Designing a nanobody against the 13 kDa ribonucleoprotein-associated protein

The starting design is a 112-residue nanobody that sits against a patch of helix, strand and loop on the eukaryotic 13 kDa ribonucleoprotein-associated protein, mainly through its CDR3 loop and framework. All structures and outcomes here are computed rather than measured, with each mutation's effect inferred from how favorable the modelled interface looks.

Target sequence: MSAQPNPKAFPLANAQLTNQILDLIQQAQHYKQLKKGANEATKTLNRGICEFIVMTADVEPIEIVLHLPLLCEDKNVPYVFLPSKTALGRACGVSRPVIAASVTTNEARELNAQIQAVKNEIEKLLI

Starting nanobody sequence: EVQLVESGGGLVQAGGSLRLSCVASGIIVSTRKLAWYRQPPGNERDWVATIKGDTLKYADSVKGRFTVSRDNAKNTLYLQMNSLEPEDTATYYCWDFRERIWGQGTLVTVSS

Co-folded model of the target and the binder:
């Protein structure tokens, strides 16, 4: 409770949305619809295959990921910050922290509804 | 170096009007996507309005009552708030999407 999130890490997902996103990321990894890291996320945005971007609010310095919000705004792609790079790393299936990730487009219908639900929740934060 | 400073808040009766100002330094207001957000007491920040170029967008709860404008000569973003209701009571913040900074906020209290 003494730690404050970085004010530049806006919007920050609440606990419920965070859990929903981390669960989706775990499934996206299984379906090969996940790219991990800021550089890989950037590539998905430039290629037009990105459904949404997550970053983490506890990355230091936060400037490492701040090109992503700008690119997302330019590409009209939803984005959100999660509280913990360690939690994101676990959801991504790796033993290291992950500071950014991209959930990518796939024609597989298994995730389409869940991806759209997450995008809708993120868009309520970003108007 | 980049700063946003909100002002113009205060106590106003329901049905009244206020104009909030957001004075910017280190950025040029006319070139930026900027927004007004508000934080009611004990609640999260809610979106109020966004301006980008000639495009203006407003939250449904404020449409027809609030107007966003800019004064390029003063490098200032304005929020004209008319027909104020007690539900509009909040600390109002401006936000620059590129620099990702908030101002310190200005408190608006609407009494019944």
């Amino acid at each position: 409770m003494s730690a404050q999130p970085n004010p530049k890490a806006f919007p920050l997902a609440n606990a419920q949305l965070t859990n929903q996103i981390l669960d989706l990321i775990q499934q996206a990894q299984h379906y090969k619809q996940l790219k991990k890291g800021a550089n890989e996320a950037t590539k998905t945005l430039n290629r037009g295959i990105c459904e949404f971007i997550v970053m983490t609010a506890d990355v230091e310095p936060i400037e490492i990921v701040l090109h992503l919000p700008l690119l997302c705004e330019d590409k009209n792609v939803p984005y959100v910050f999660l509280p913990s790079k360690t939690a994101l790393g676990r959801a991504c299936g790796v033993s290291r922290p992950v500071i950014a990730a991209s959930v990518t487009t796939n024609e597989a219908r298994e995730l389409n509804a869940q991806i759209q639900a997450v995008k809708n929740e993120i868009e309520k934060l970003l108007i | 170096e980049v700063q946003l400073v909100e002002s113009g808040g205060g106590l106003v009766q329901a049905g009244g009007s206020l104009r909030l100002s957001c004075v910017a330094s280190g950025i040029i207001v006319s070139t930026r996507k900027l927004a007004w957000y508000r934080q009611p007491p004990g609640n999260e920040r809610d979106w109020v309005a966004t301006i980008k170029g000639d495009t203006l967008k407003y939250a449904d709860s404020v449409k027809g009552r609030f107007t966003v404008s800019r004064d390029n000569a003063k490098n200032t973003l304005y929020l004209q708030m008319n027909s104020l209701e007690p539900e509009d009571t909040a600390t109002y913040y401006c936000w620059d999407f590129r620099e990702r900074i908030w101002g310190q906020g200005t408190l608006v209290t609407v009494s019944s």

Residues are numbered sequentially along each chain, not by an antibody scheme. The binder's Y37, W95 and W102 gather around target F10, while binder W47 rests on target I127. In CDR1, K33 forms a salt bridge with target E73, and in CDR3, R98 lies against target L70. The binder's R100 hydrogen bonds to target Y79 and the backbone of target K8 and F10, and presses against the target's K8, L66 and P69.

What does the CDR3 mutation F97N do to this design? Predicted binding is stronger. The phenylalanine only grazes the target's L70, E73, Y79 and I127, whereas asparagine hydrogen bonds to E73, which suggests that a compact polar group suits this acidic spot. Elsewhere, binder W102 gains contact with target P7, while binder K33 loses its salt bridge and R98 loosens from target L70. This candidate becomes the incumbent, the best design so far and the base for further mutations.

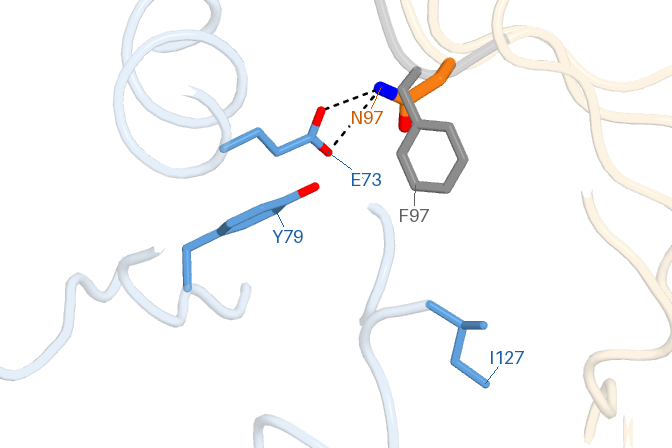
F97N is shown beside target E73, Y79 and I127, with the old side chain gray, the new one orange and target residues blue. Throughout, dashed lines are the polar contacts of just the one model drawn; a bond that most other predictions lack is treated as absent in the text.

How does W95D, also in CDR3, fare? It is predicted to bind far worse than the incumbent. Tryptophan lies against target F10, but with aspartate the nanobody cannot be placed reliably. A short, charged side chain is probably a poor substitute for a broad ring beside an aromatic partner, and W95 stays.

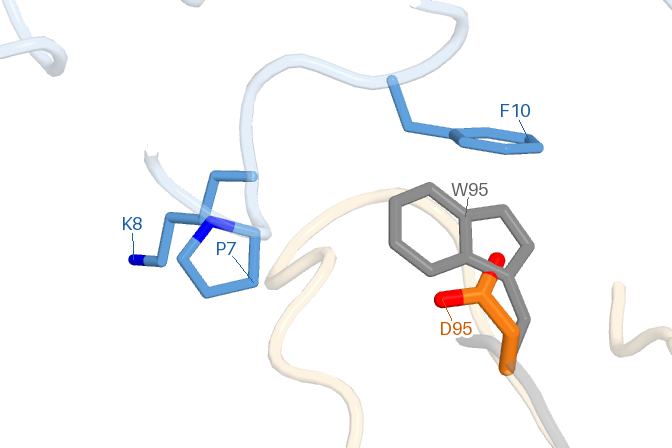
W95D is laid onto the earlier design's pose, near target P7, K8 and F10.

Does I101N in CDR3 make a difference? Predicted binding is about the same. Isoleucine only brushes target K8 and asparagine makes no lasting contact, so little seems to be lost or gained. The incumbent is unchanged.

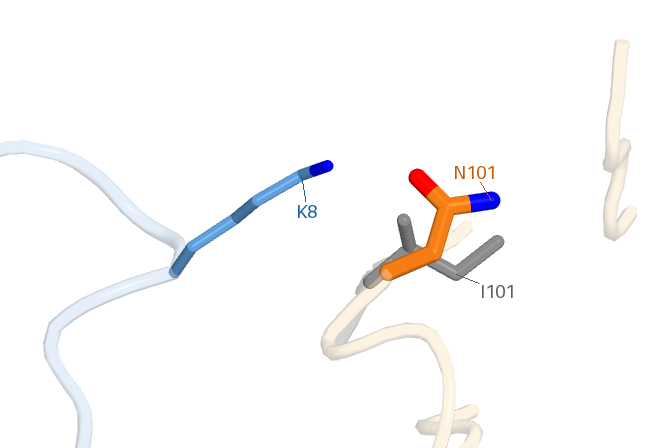
I101N is shown next to target K8.

What happens when R98E reverses a charge in CDR3? The candidate is predicted to bind about as well as the incumbent. Glutamate settles against target L70, which arginine now only skims, but the closer contact brings no clear benefit. The mutation is not kept.

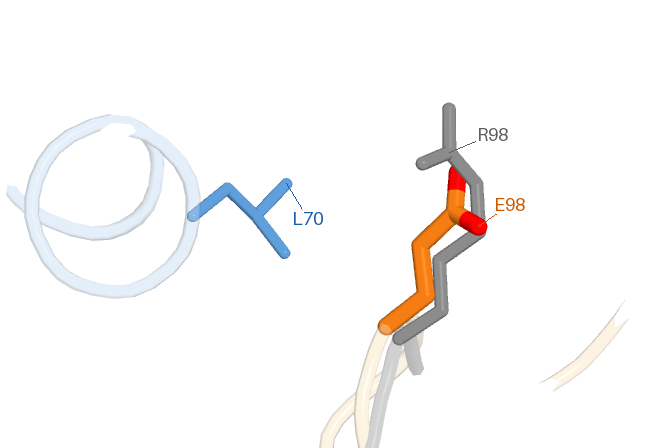
R98E is shown with target L70.

And R100D, a charge reversal further along the loop? Predicted binding is far weaker. In the incumbent, arginine hydrogen bonds to the backbone of target K8 and F10 and lies along target K8 and P69. With aspartate, no dependable binding arrangement emerges. Its shorter reach and inability to donate hydrogen bonds are likely reasons, and R100 stays.

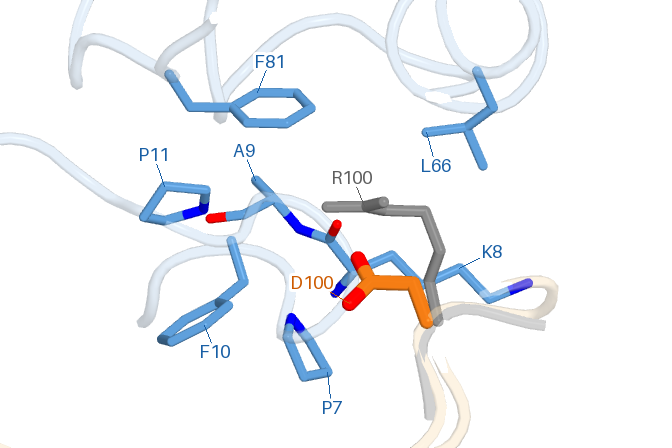
R100D is laid onto the earlier design's pose, among target P7, K8, A9, F10, P11, L66 and F81.

What comes of N97I? This candidate is predicted to bind much worse and is dropped. Asparagine hydrogen bonds to target E73, while isoleucine leaves the nanobody's position uncertain. A branched hydrocarbon offers a carboxylate no polar partner, which plausibly contributes to the loss.

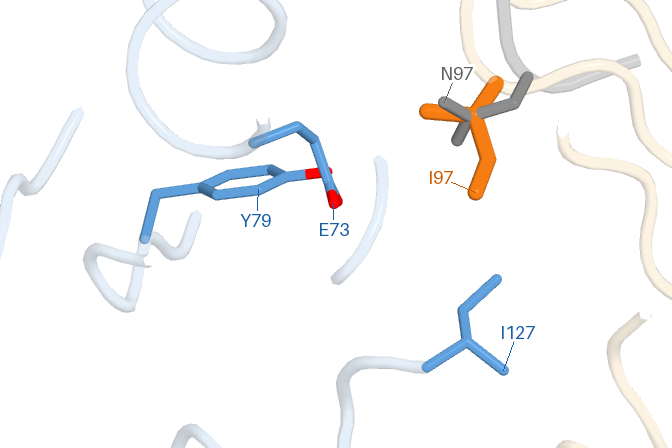
N97I is shown with target E73, Y79 and I127.

How does the design respond to K33V in CDR1? Predicted binding weakens sharply, so K33 stays. Although the lysine has lost its original salt bridge, in the incumbent it hydrogen bonds to the backbone of target I127, at the end of the chain. The valine variant has no well-defined placement, perhaps because a short nonpolar side chain cannot supply that link.

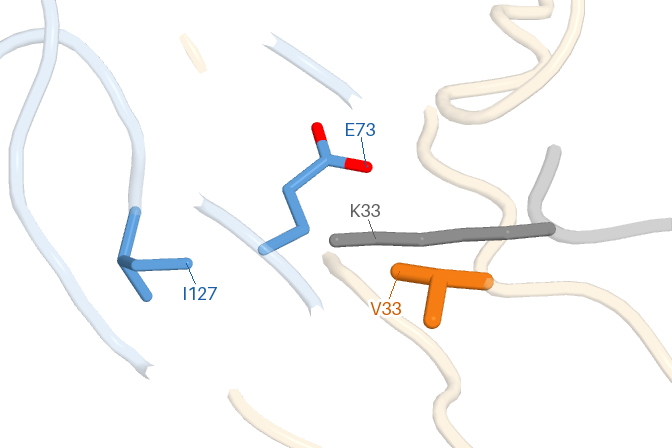
K33V is shown with target E73 and I127.

What if R100F puts an aromatic ring in CDR3? The result is far weaker predicted binding, and the incumbent stands. Phenylalanine has bulk, but its side chain cannot reproduce arginine's hydrogen bonds to the backbone of target K8 and F10. No convincing complex emerges, suggesting that bulk alone is not enough here.

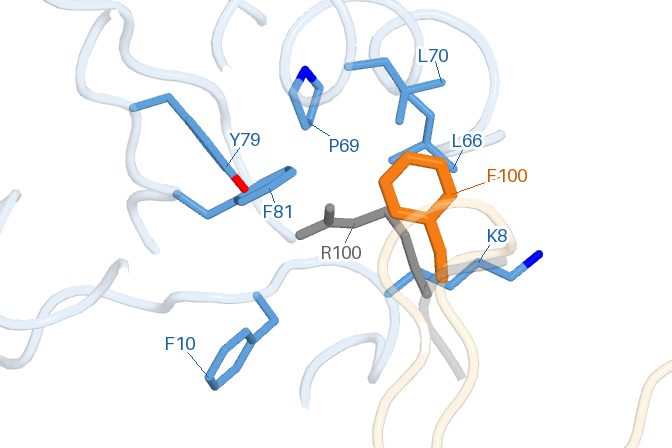
R100F is shown among target K8, F10, L66, P69, L70, Y79 and F81.

What about an amide at the same position, R100N? It too is predicted to bind far worse and is set aside. Asparagine can donate hydrogen bonds, yet the nanobody finds no settled position. The side chain is probably too short to reach the target backbone and lie along target K8 and P69 as arginine does.

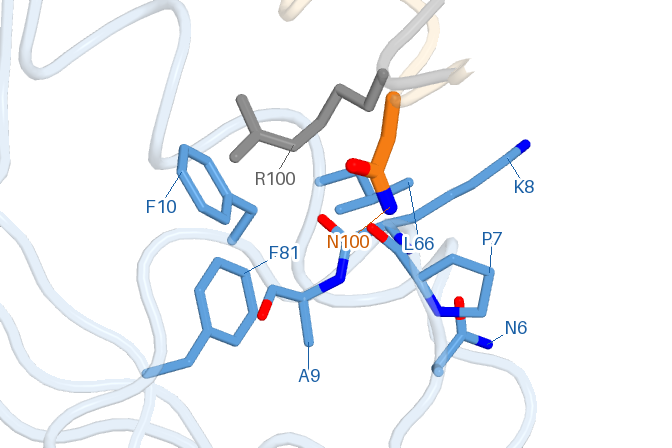
R100N is laid onto the earlier design's pose, near target N6, P7, K8, A9, F10, L66 and F81.

How does N97R compare with the incumbent? Predicted binding is weaker. Arginine replaces the hydrogen bond to target E73 with a salt bridge, and also leans on target L126 and hydrogen bonds to its backbone. These contacts look favorable and do not explain the loss, though fitting a long, charged side chain here may carry a cost. N97 stays.

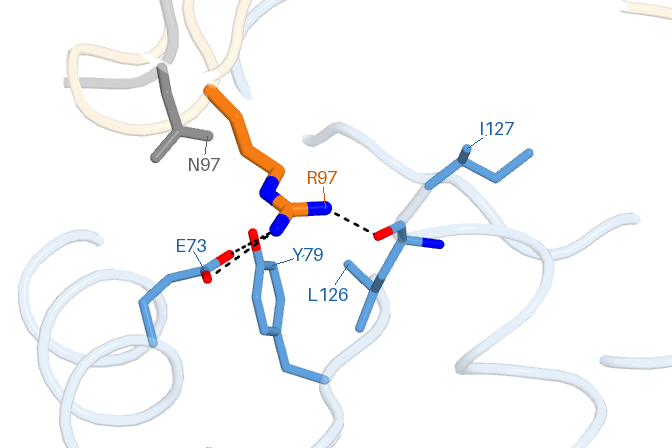
N97R is shown with target E73, Y79, L126 and I127.

Where does R100I lead? It gives much weaker predicted binding and is discarded. Isoleucine's side chain cannot make arginine's hydrogen bonds to the backbone of target K8 and F10, and the modelled complex is unreliable. With acidic, aromatic, amide and aliphatic replacements all faring badly, the position appears to need both length and hydrogen bond donors.

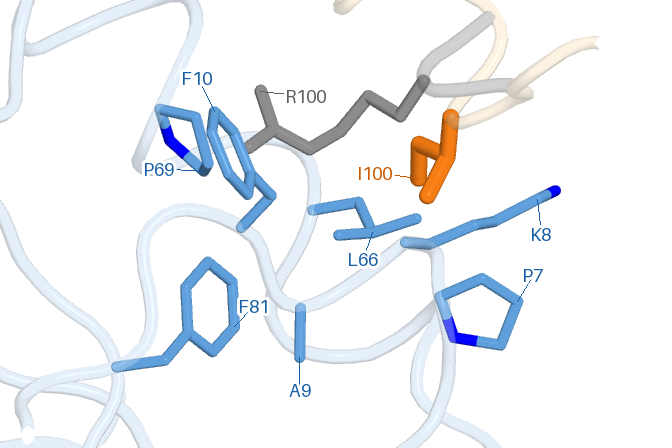
R100I is laid onto the earlier design's pose, among target P7, K8, A9, F10, L66, P69 and F81.

What is the joint effect of L34M in CDR1, L56I in CDR2 and N97T in CDR3? The candidate is predicted to bind far worse, and none of its mutations is kept. Neither leucine has a stable target contact in the incumbent, whereas N97 hydrogen bonds to target E73. That makes the shorter, branched threonine a natural suspect, but the variant cannot be positioned with confidence and no mutation is tested alone.

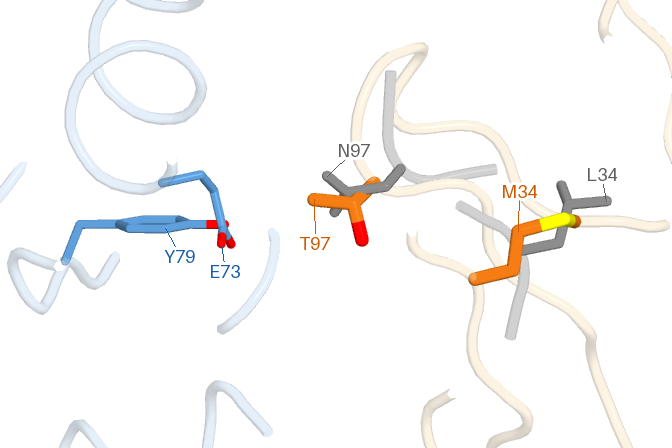
N97T and L34M are shown with target E73 and Y79.

What does T50L do in CDR2? The nanobody is predicted to bind better. Threonine hardly reaches target I127, while leucine nestles against it, and binder Y37 gains contact with I127 too. The larger nonpolar side chain seems to improve the hydrophobic surroundings of the target's last residue. T50L joins F97N in the new incumbent.

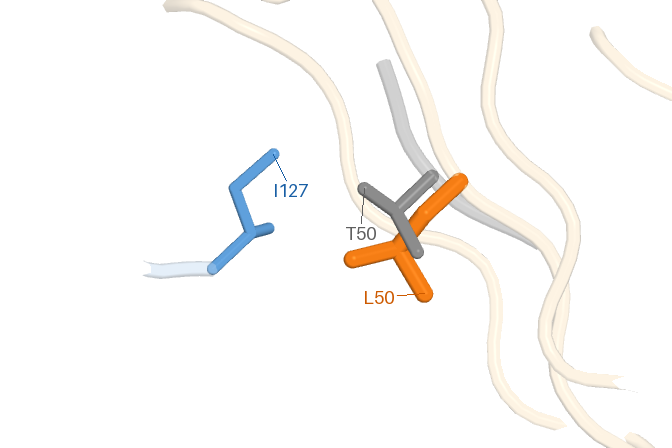
T50L is shown beside target I127.

How does R98E behave on this incumbent? This time predicted binding is stronger, and the mutation is carried forward. Both arginine and glutamate only graze target L70, so the contacts do not account for the gain. The same mutation made no clear difference before T50L, which suggests that its effect depends on the surrounding sequence.

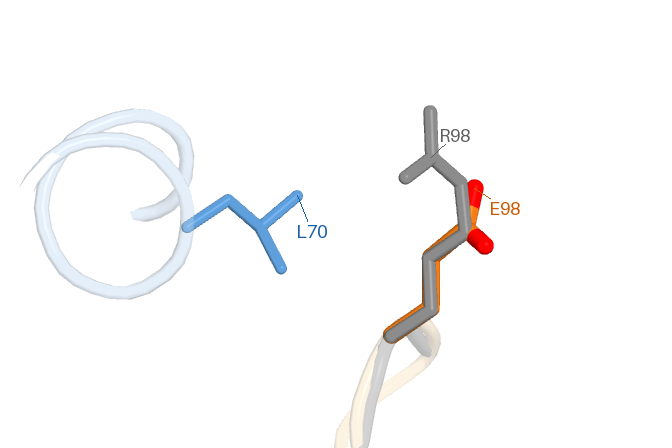
R98E is shown next to target L70.

What follows from combining K57R in CDR2 with E99T and I101N in CDR3? Together they strengthen predicted binding, and all three enter the incumbent. Binder position 57 makes no persistent contact either way, and positions 99 and 101 just brush target K8 before and after. The contacts offer no explanation, and no single mutation can take the credit. I101N alone made little difference, but that was in an earlier design.

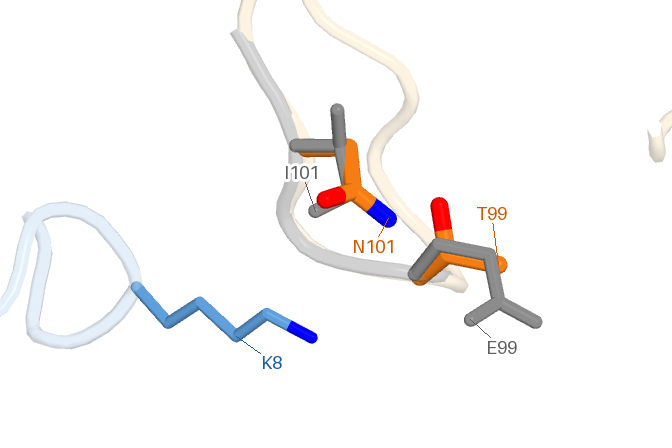
E99T and I101N are shown with target K8.

What does N101Y do in CDR3? Predicted binding becomes far weaker, so N101 stays. Asparagine has only a glancing contact with target K8, yet tyrosine leaves the nanobody without a reliable placement. Since isoleucine and asparagine are both tolerated, the larger ring may crowd the interface or disturb the loop beside binder R100.

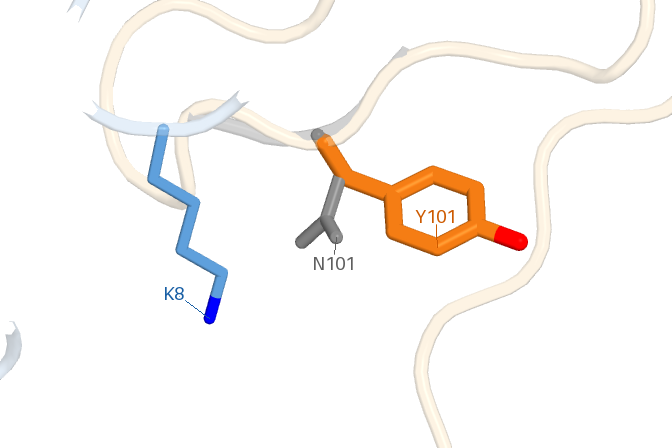
N101Y is shown beside target K8.

The best design overall carries T50L, K57R, F97N, R98E, E99T and I101N. It is predicted to bind far better than the starting nanobody, and its interface is modelled with confidence.

Final nanobody sequence: EVQLVESGGGLVQAGGSLRLSCVASGIIVSTRKLAWYRQPPGNERDWVALIKGDTLRYADSVKGRFTVSRDNAKNTLYLQMNSLEPEDTATYYCWDNETRNWGQGTLVTVSS

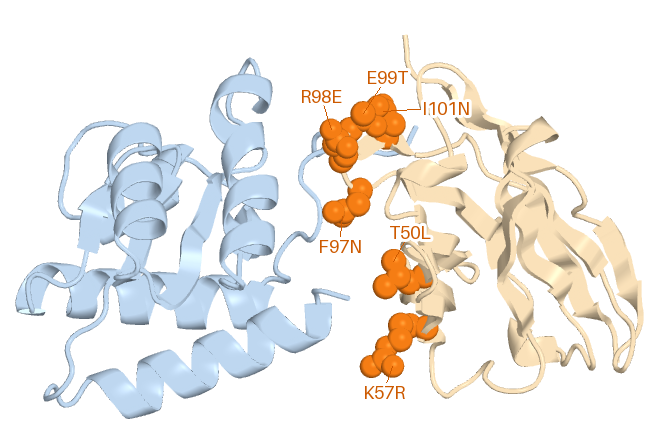
The whole final complex is shown with the target pale blue, the binder pale orange and the side chains that differ from the start as orange spheres.

Against this target, the predictions favor arginine at binder position 100, where it hydrogen bonds to target Y79 and the backbone of target K8 and F10 while lying against the target's K8, L66 and P69. They favor aromatic side chains around target F10: binder Y37 and W102 both rest on it in the final design, and W102 also contacts target P7 and hydrogen bonds to its backbone. Opposite target E73, asparagine is the best residue tried at binder position 97. Target I127 appears to suit nonpolar neighbors, with binder W47 against it and leucine preferred to threonine at position 50, although the leucine is not among the final model's main contacts.

The predictions argue against replacing binder R100, putting isoleucine or arginine in place of N97, or placing tyrosine at position 101. They also favor keeping binder W95 and K33, though each is tested against only one substitute. E98 and the combination of R57, T99 and N101 help the binder's predicted binding without a clear contact to explain why, so they are best treated as specific to this design. The more general pattern the predictions favor is aromatic cover for target F10, a long hydrogen bond donor for the backbone beside it, a compact amide for target E73 and a hydrophobic surface for target I127.